Target, a bacterial DUF3768 domain-containing protein: MTNERTNPADKTSIIAALNDAVRHNIHKAQGYNQIVITPGISAMIGDATQWTAYRRQRALLRLVMEYDEFSEGNDPHGERDFGSFEWEGTRCYWKIDYYDPKLEWGSNDPADPAQTARVLTILRADEY

Starting design, a 64-residue minibinder: MKERVDEIKEKAQELREEANRLFNEVERESEDEELRADAEWIIFLIQDIISVLYGMKQKLLRQQ

Computed backbone of the complex, before any changes:
Amino acid sequence: MTNERTNPADKTSIIAALNDAVRHNIHKAQGYNQIVITPGISAMIGDATQWTAYRRQRALLRLVMEYDEFSEGNDPHGERDFGSFEWEGTRCYWKIDYYDPKLEWGSNDPADPAQTARVLTILRADEY
Amino acid sequence: MKERVDEIKEKAQELREEANRLFNEVERESEDEELRADAEWIIFLIQDIISVLYGMKQKLLRQQ
Repeated sequence: MTNERTNPADKTSIIAALNDAVRHNIHKAQGYNQIVITPGISAMIGDATQWTAYRRQRALLRLVMEYDEFSEGNDPHGERDFGSFEWEGTRCYWKIDYYDPKLEWGSNDPADPAQTARVLTILRADEY
Repeated sequence: MKERVDEIKEKAQELREEANRLFNEVERESEDEELRADAEWIIFLIQDIISVLYGMKQKLLRQQ
């Protein structure tokens, strides 16, 4: 009778650390991970060829990178995979979803980066 | 059509990796703030392309 499973609390801590790494390094490539903005966010950023759009996107990404408002009420499982914030007068969310590397199914083990594509999506609350 | 979306997304990811290397090189070797901003801006543009491709793939998956 051999127990080969990781302690659930240790697995949660691993998952949370991997989620932090994606968010804190939001513009860097990391394995299968991807950063995605929705059409609603894209519309708020504006014409990508304009300096003002670059500045807006930079400010938005900084808010997501620096987010630290986790509590038992909004992060009950301790994975640090979701946040709600205000940006330019609009309620926005960021969230991390765990997929297989081909982005077709859910990850078989979110604690294993070799089996997981973390997709961090920034979206408006009304796109949720 | 799904295969072509995947091919383009793979190429965009490779381009993003090169853009990250350029950004790191510029940060290390230059104090020109406009050059640093341009390098970061290139990464953002590629991220936009990847975001559109991701959305296309999700739409195609839902239509199955």

The binder has two helices, and the second makes most of the starting interface. At one end, binder A37, E40, W41 and F44 meet a largely helical target patch around W51, Y54, R58 and L61. Farther along, binder S51 and Y54 rest on target strands carrying V36, I37, Y99 and V119. Target loops I26–G31, G46–Q50 and K102–E104 border the site. All structures and outcomes here come from comparing computed predictions, and none is measured. Each mutant is built on the best design so far, called the working design.

Would you expect Q47T to destabilise the binder–target complex?

Result: Yes, the complex is predicted to be greatly destabilised, and Q47 stays. This helix 2 glutamine only grazes target I26, H27, Q57 and L61, yet with threonine the binder cannot be placed reliably. Such light contacts do not explain the loss, although a short, β-branched side chain may suit this helical position poorly.

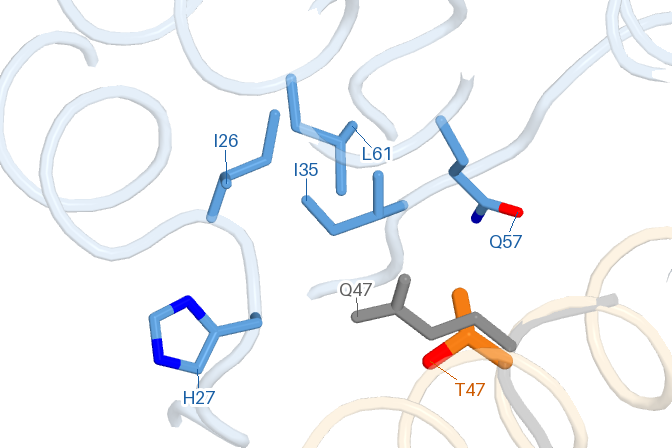
Q47T overlaid on the earlier pose, with the old side chain gray, the new one orange and target I26, H27, I35, Q57 and L61 blue. The close-ups each come from a single predicted structure, whose polar contacts are dashed; only those that persist from model to model count as bonds in the text.

Does the R16D mutant enhance binding to the target?

Result: No, predicted binding falls sharply, so R16 is kept. On helix 1, the arginine brushes target H27 and A29, while the mutant has no dependable binding arrangement. Aspartate shortens the side chain and reverses its charge, and either change could be responsible.

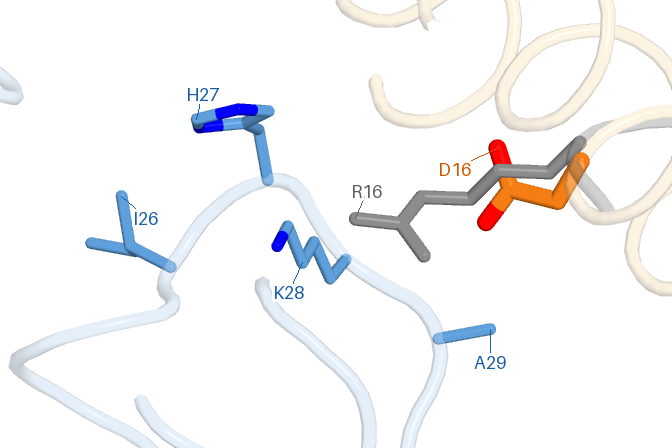
R16D overlaid on the earlier pose, beside target I26, H27, K28 and A29.

Is this binder improved by D48R?

Result: It appears so, with a large predicted gain. On helix 2, aspartate hardly reaches target I37, A48 and Q57. Arginine lies against target I37 and A48 and hydrogen-bonds to S42 and the backbone of G46, so its long stem and polar tip probably both help. Binder R16 also engages target A29–G31. D48R enters the working design.

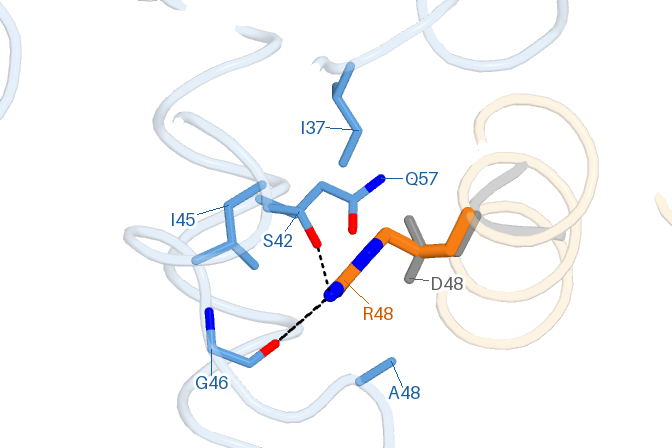
D48R among target I37, S42, I45, G46, A48 and Q57.

Would you expect W41H to destabilise the complex?

Result: Yes, the modelled complex is less stable, and W41 stays. Tryptophan on helix 2 covers target T49, Q50, W51 and Y54. Histidine preserves the hydrogen bond to the backbone of target A48 but packs only against Y54. Binder Q47 gains a bond to the backbone of target H27, apparently too little to offset the smaller ring.

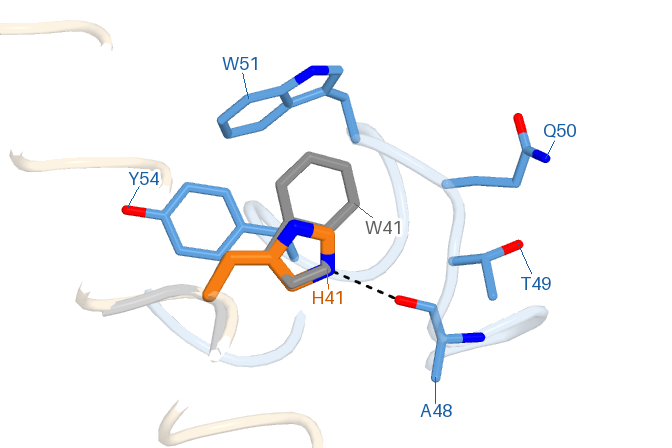
W41H with target A48, T49, Q50, W51 and Y54.

Does the N20K mutant enhance binding?

Result: No, it is predicted to reduce binding severely and is dropped. N20, on helix 1, rests against target K28 and hydrogen-bonds to the backbone of A29. With lysine, the binder's placement becomes uncertain. Repulsion from the positive charge of target K28 is a plausible cause.

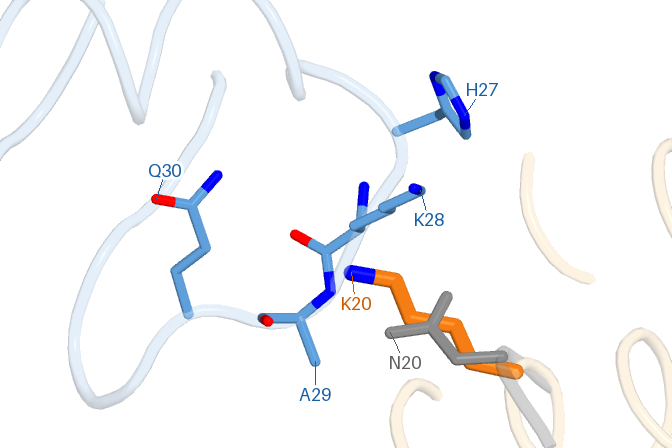
N20K beside target H27, K28, A29 and Q30.

Is this binder improved by F44Y?

Result: It appears not; predicted binding hardly changes, and F44 remains. Either ring sits against target Y54, Q57, R58 and L61. Tyrosine also reaches target H27, and binder I43 picks up target K28, without evident benefit. The shared aromatic ring probably does the useful work.

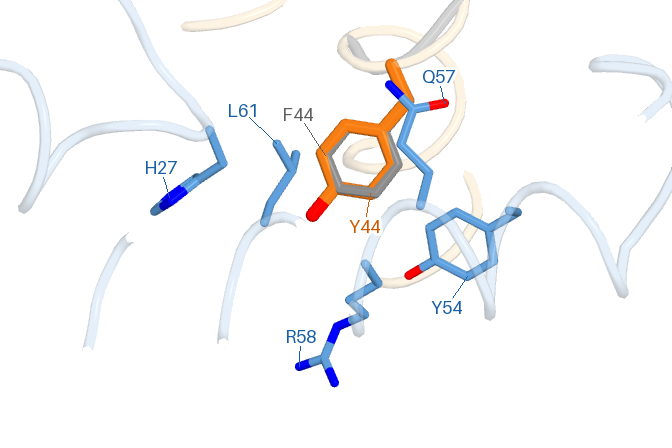
F44Y among target H27, Y54, Q57, R58 and L61.

Would you expect R48L to destabilise the complex?

Result: Yes, a large loss of stability is predicted, so R48 stays. Leucine still touches target I37 but gives up A48 and the hydrogen bonds to S42 and G46. Binder R16 also loses contacts along target A29–G31. Hydrophobic packing alone seems insufficient at binder position 48.

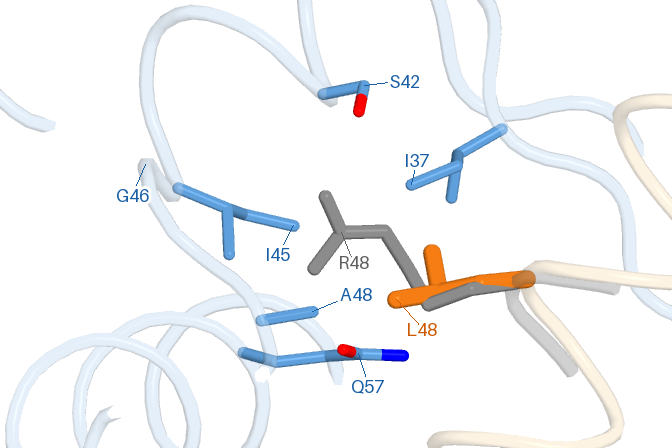
R48L with target I37, S42, I45, G46, A48 and Q57.

Does the mutant combining F23W and Y54W enhance binding?

Result: No, it reduces predicted binding, and neither mutation is kept. On helix 1, W23 adds target H27 to the existing contact with K28. On helix 2, W54 keeps target V36, Y99 and V119 and adds L103, but loses tyrosine's hydrogen bond to Y99. Packing of binder R16 on target Q30 and binder I50 on target Q34 also disappears. The lost bond or the extra bulk may matter, but the mutations cannot be judged separately.

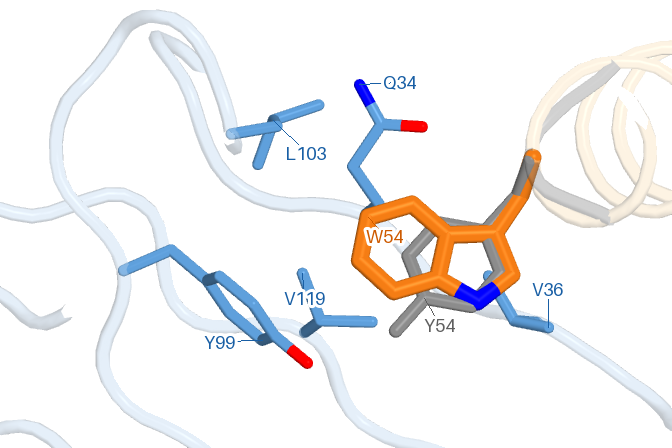
Y54W near target Q34, V36, Y99, L103 and V119.

Is this binder improved by Q47M?

Result: It appears so; predicted binding strengthens, and M47 is carried forward. In the working design, glutamine touches target I35 and hydrogen-bonds to Q57. Methionine trades that bond for packing against both I35 and L61, suggesting that a flexible nonpolar chain suits this spot. Elsewhere, binder K9, E17 and E40 gain contacts with target Q34, A29 and H27 respectively, while binder R16 loses some along target A29–G31.

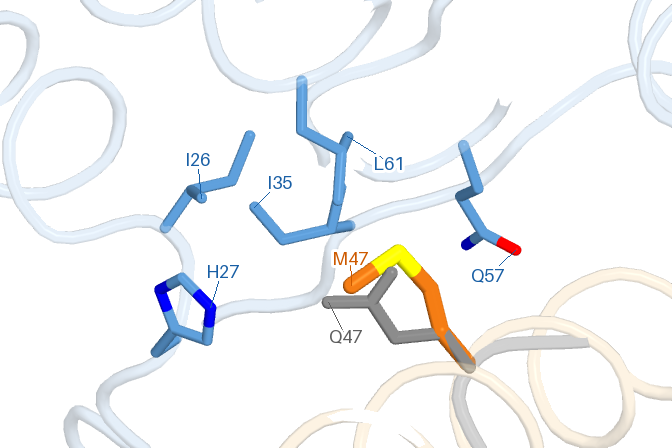
Q47M among target I26, H27, I35, Q57 and L61.

Would you expect E40K with I43L to destabilise the complex?

Result: Yes, the modelled complex is much less stable, and this helix 2 pair is discarded. Binder E40 forms a salt bridge with target R58 and hydrogen-bonds to H27 and Y54. Lysine retains only packing on Y54 and brings a positive charge close to R58. Binder L43 loses isoleucine's contact with target H27, and binder A37, R48 and L61 lose some packing too. Charge reversal is the likeliest cause, though it is not tested alone.

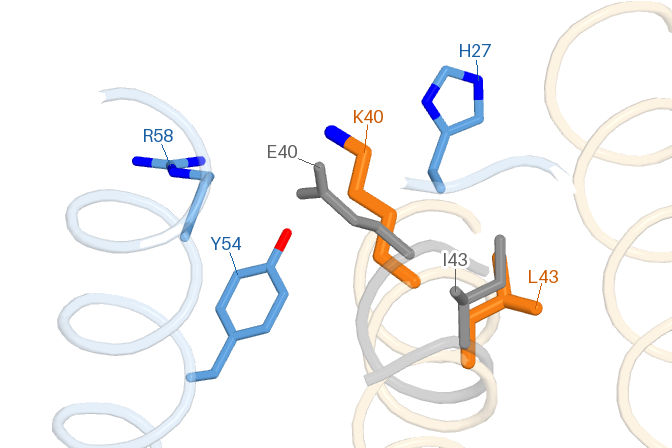
E40K and I43L with target H27, Y54 and R58.

Does the L45F mutant enhance binding?

Result: No, predicted binding is essentially unaltered, so the mutation is not adopted. Leucine on helix 2 touches target A48, and phenylalanine extends to T49 as well. Covering more of this loop seems to earn little from this position.

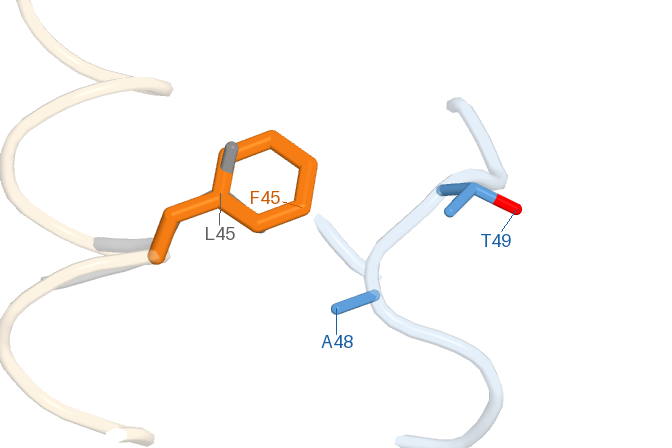
L45F beside target A48 and T49.

Is this binder improved by E17D with N20V?

Result: It appears so; computed binding improves, and both helix 1 mutations join the working design. E17 touches target A29, whereas the shorter D17 meets Q30 and hydrogen-bonds to the backbone of G31. V20 keeps asparagine's contact with target K28 and adds Q30. Binder R16 regains contacts with target A29 and Q30, although binder E40 loses target H27 and its packing on R58. A closer fit to the K28–G31 loop may explain the gain, which belongs to the pair.

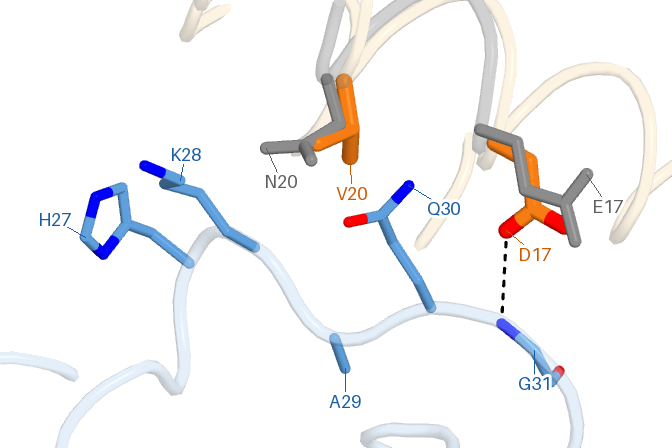
E17D and N20V along target H27, K28, A29, Q30 and G31.

Would you expect V20I with E27R to destabilise the complex?

Result: No, predicted stability stays about the same, and the working design is unchanged. Isoleucine adds target H27 to valine's contacts with K28 and Q30. Farther along helix 1, E27 only skims target K28, and arginine finds no lasting partner. Nearby contacts are both gained and lost, perhaps cancelling out.

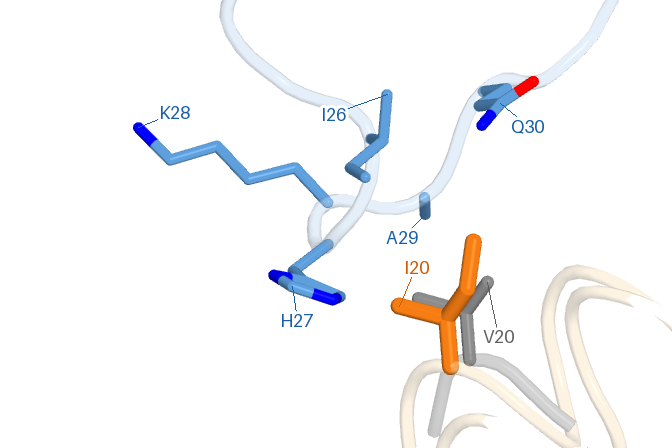
V20I beside target I26, H27, K28, A29 and Q30.

Does the A37S mutant enhance binding?

Result: No, modelled binding is much the same, and A37 stays. Alanine and serine both fit against target W51 and Y54 from helix 2. The added hydroxyl gains no hydrogen bond to the target, so either small side chain seems adequate.

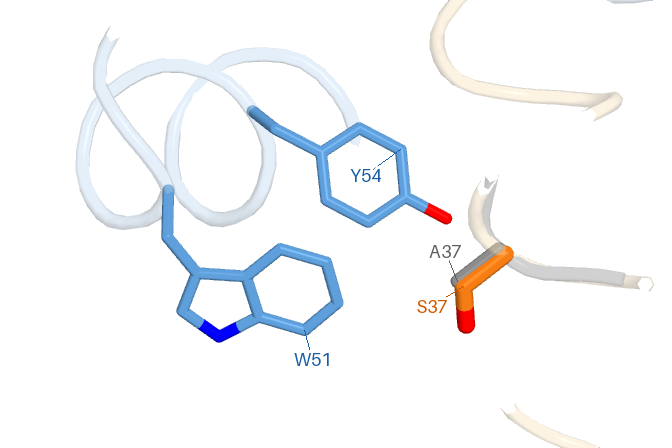
A37S against target W51 and Y54.

Is this binder improved by K11R with Q58K?

Result: It appears not; the prediction barely moves, and neither mutation is retained. Position 11 on helix 1 makes no consistent target contact with either side chain. On helix 2, Q58 lightly touches target Y99 and L103, while lysine hydrogen-bonds to Y99. That bond may do little more than replace bonds to water.

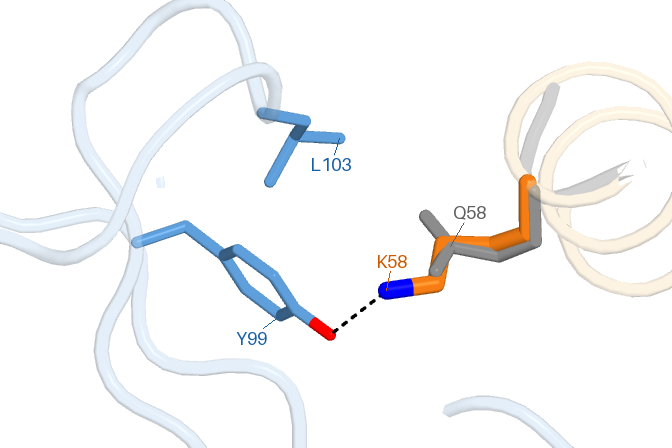
Q58K near target Y99 and L103.

Would you expect K9F with L45I to destabilise the complex?

Result: No, the complex is predicted to be stabilised, and both mutations are kept. On helix 1, F9 gives up lysine's hydrogen bond to target Q34 but still packs against L103, a natural partner for a nonpolar ring. I45 has less contact with target A48 than leucine has. Binder Q13 and R16 now engage target Q34 as binder I50 leaves it, binder F44 reaches target H27, and binder R16 stops packing on target A29. The gain could come from either mutation or from these wider shifts.

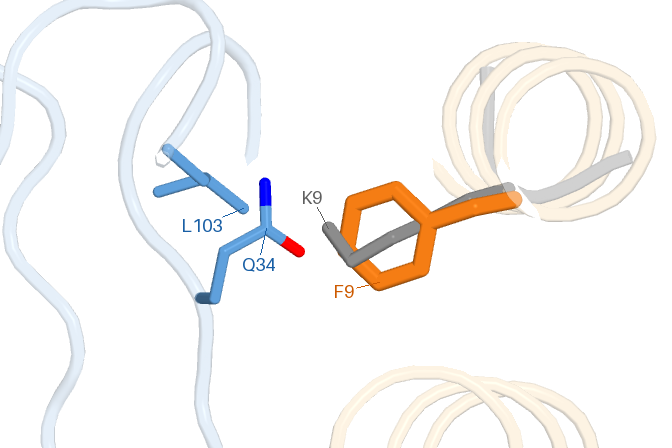
K9F with target Q34 and L103.

The best design overall carries K9F, E17D, N20V, L45I, Q47M and D48R. Its interface is modelled with confidence, and it is predicted to bind far better than the start.

Final design: MKERVDEIFEKAQELRDEAVRLFNEVERESEDEELRADAEWIIFIIMRIISVLYGMKQKLLRQQ

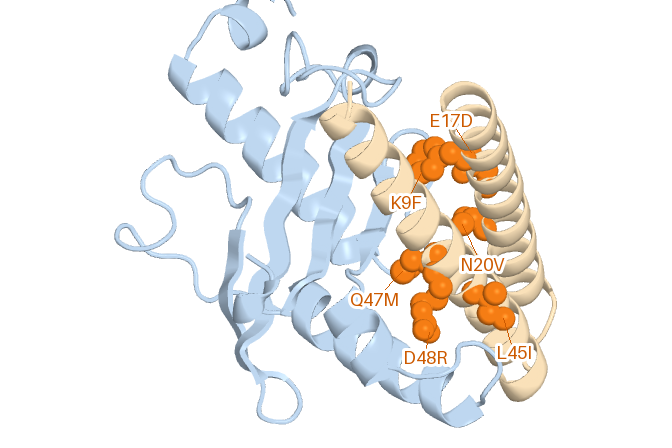
The whole final complex, with the target pale blue, the binder pale orange and side chains that differ from the start as orange spheres.

Against this target, the predictions favour a helix 2 that combines packing with well-placed polar groups. Binder position 48 prefers arginine, which reaches target S42 and the G46 backbone, and position 47 prefers methionine against target I35 and L61. The patch around target Y54 is well served by tryptophan at binder position 41, phenylalanine or tyrosine at 44, and probably glutamate at 40, opposite target R58. On the target's strands, binder S51 and Y54 supply both packing and hydrogen bonds, though neither is varied alone.

On helix 1, the predictions favour R16 and the D17–V20 pair facing the target's K28–G31 loop. F9 beside target L103 is favoured together with binder I45. The binder tolerates serine at 37 and phenylalanine at 45 without benefit, so an added contact need not mean better predicted binding.

The predictions argue against threonine at binder position 47, aspartate at 16, aspartate or leucine at 48, histidine at 41, and paired tryptophans at 23 and 54. They also suggest avoiding lysine at 20 or 40, where it would face the positive charge of target K28 or R58.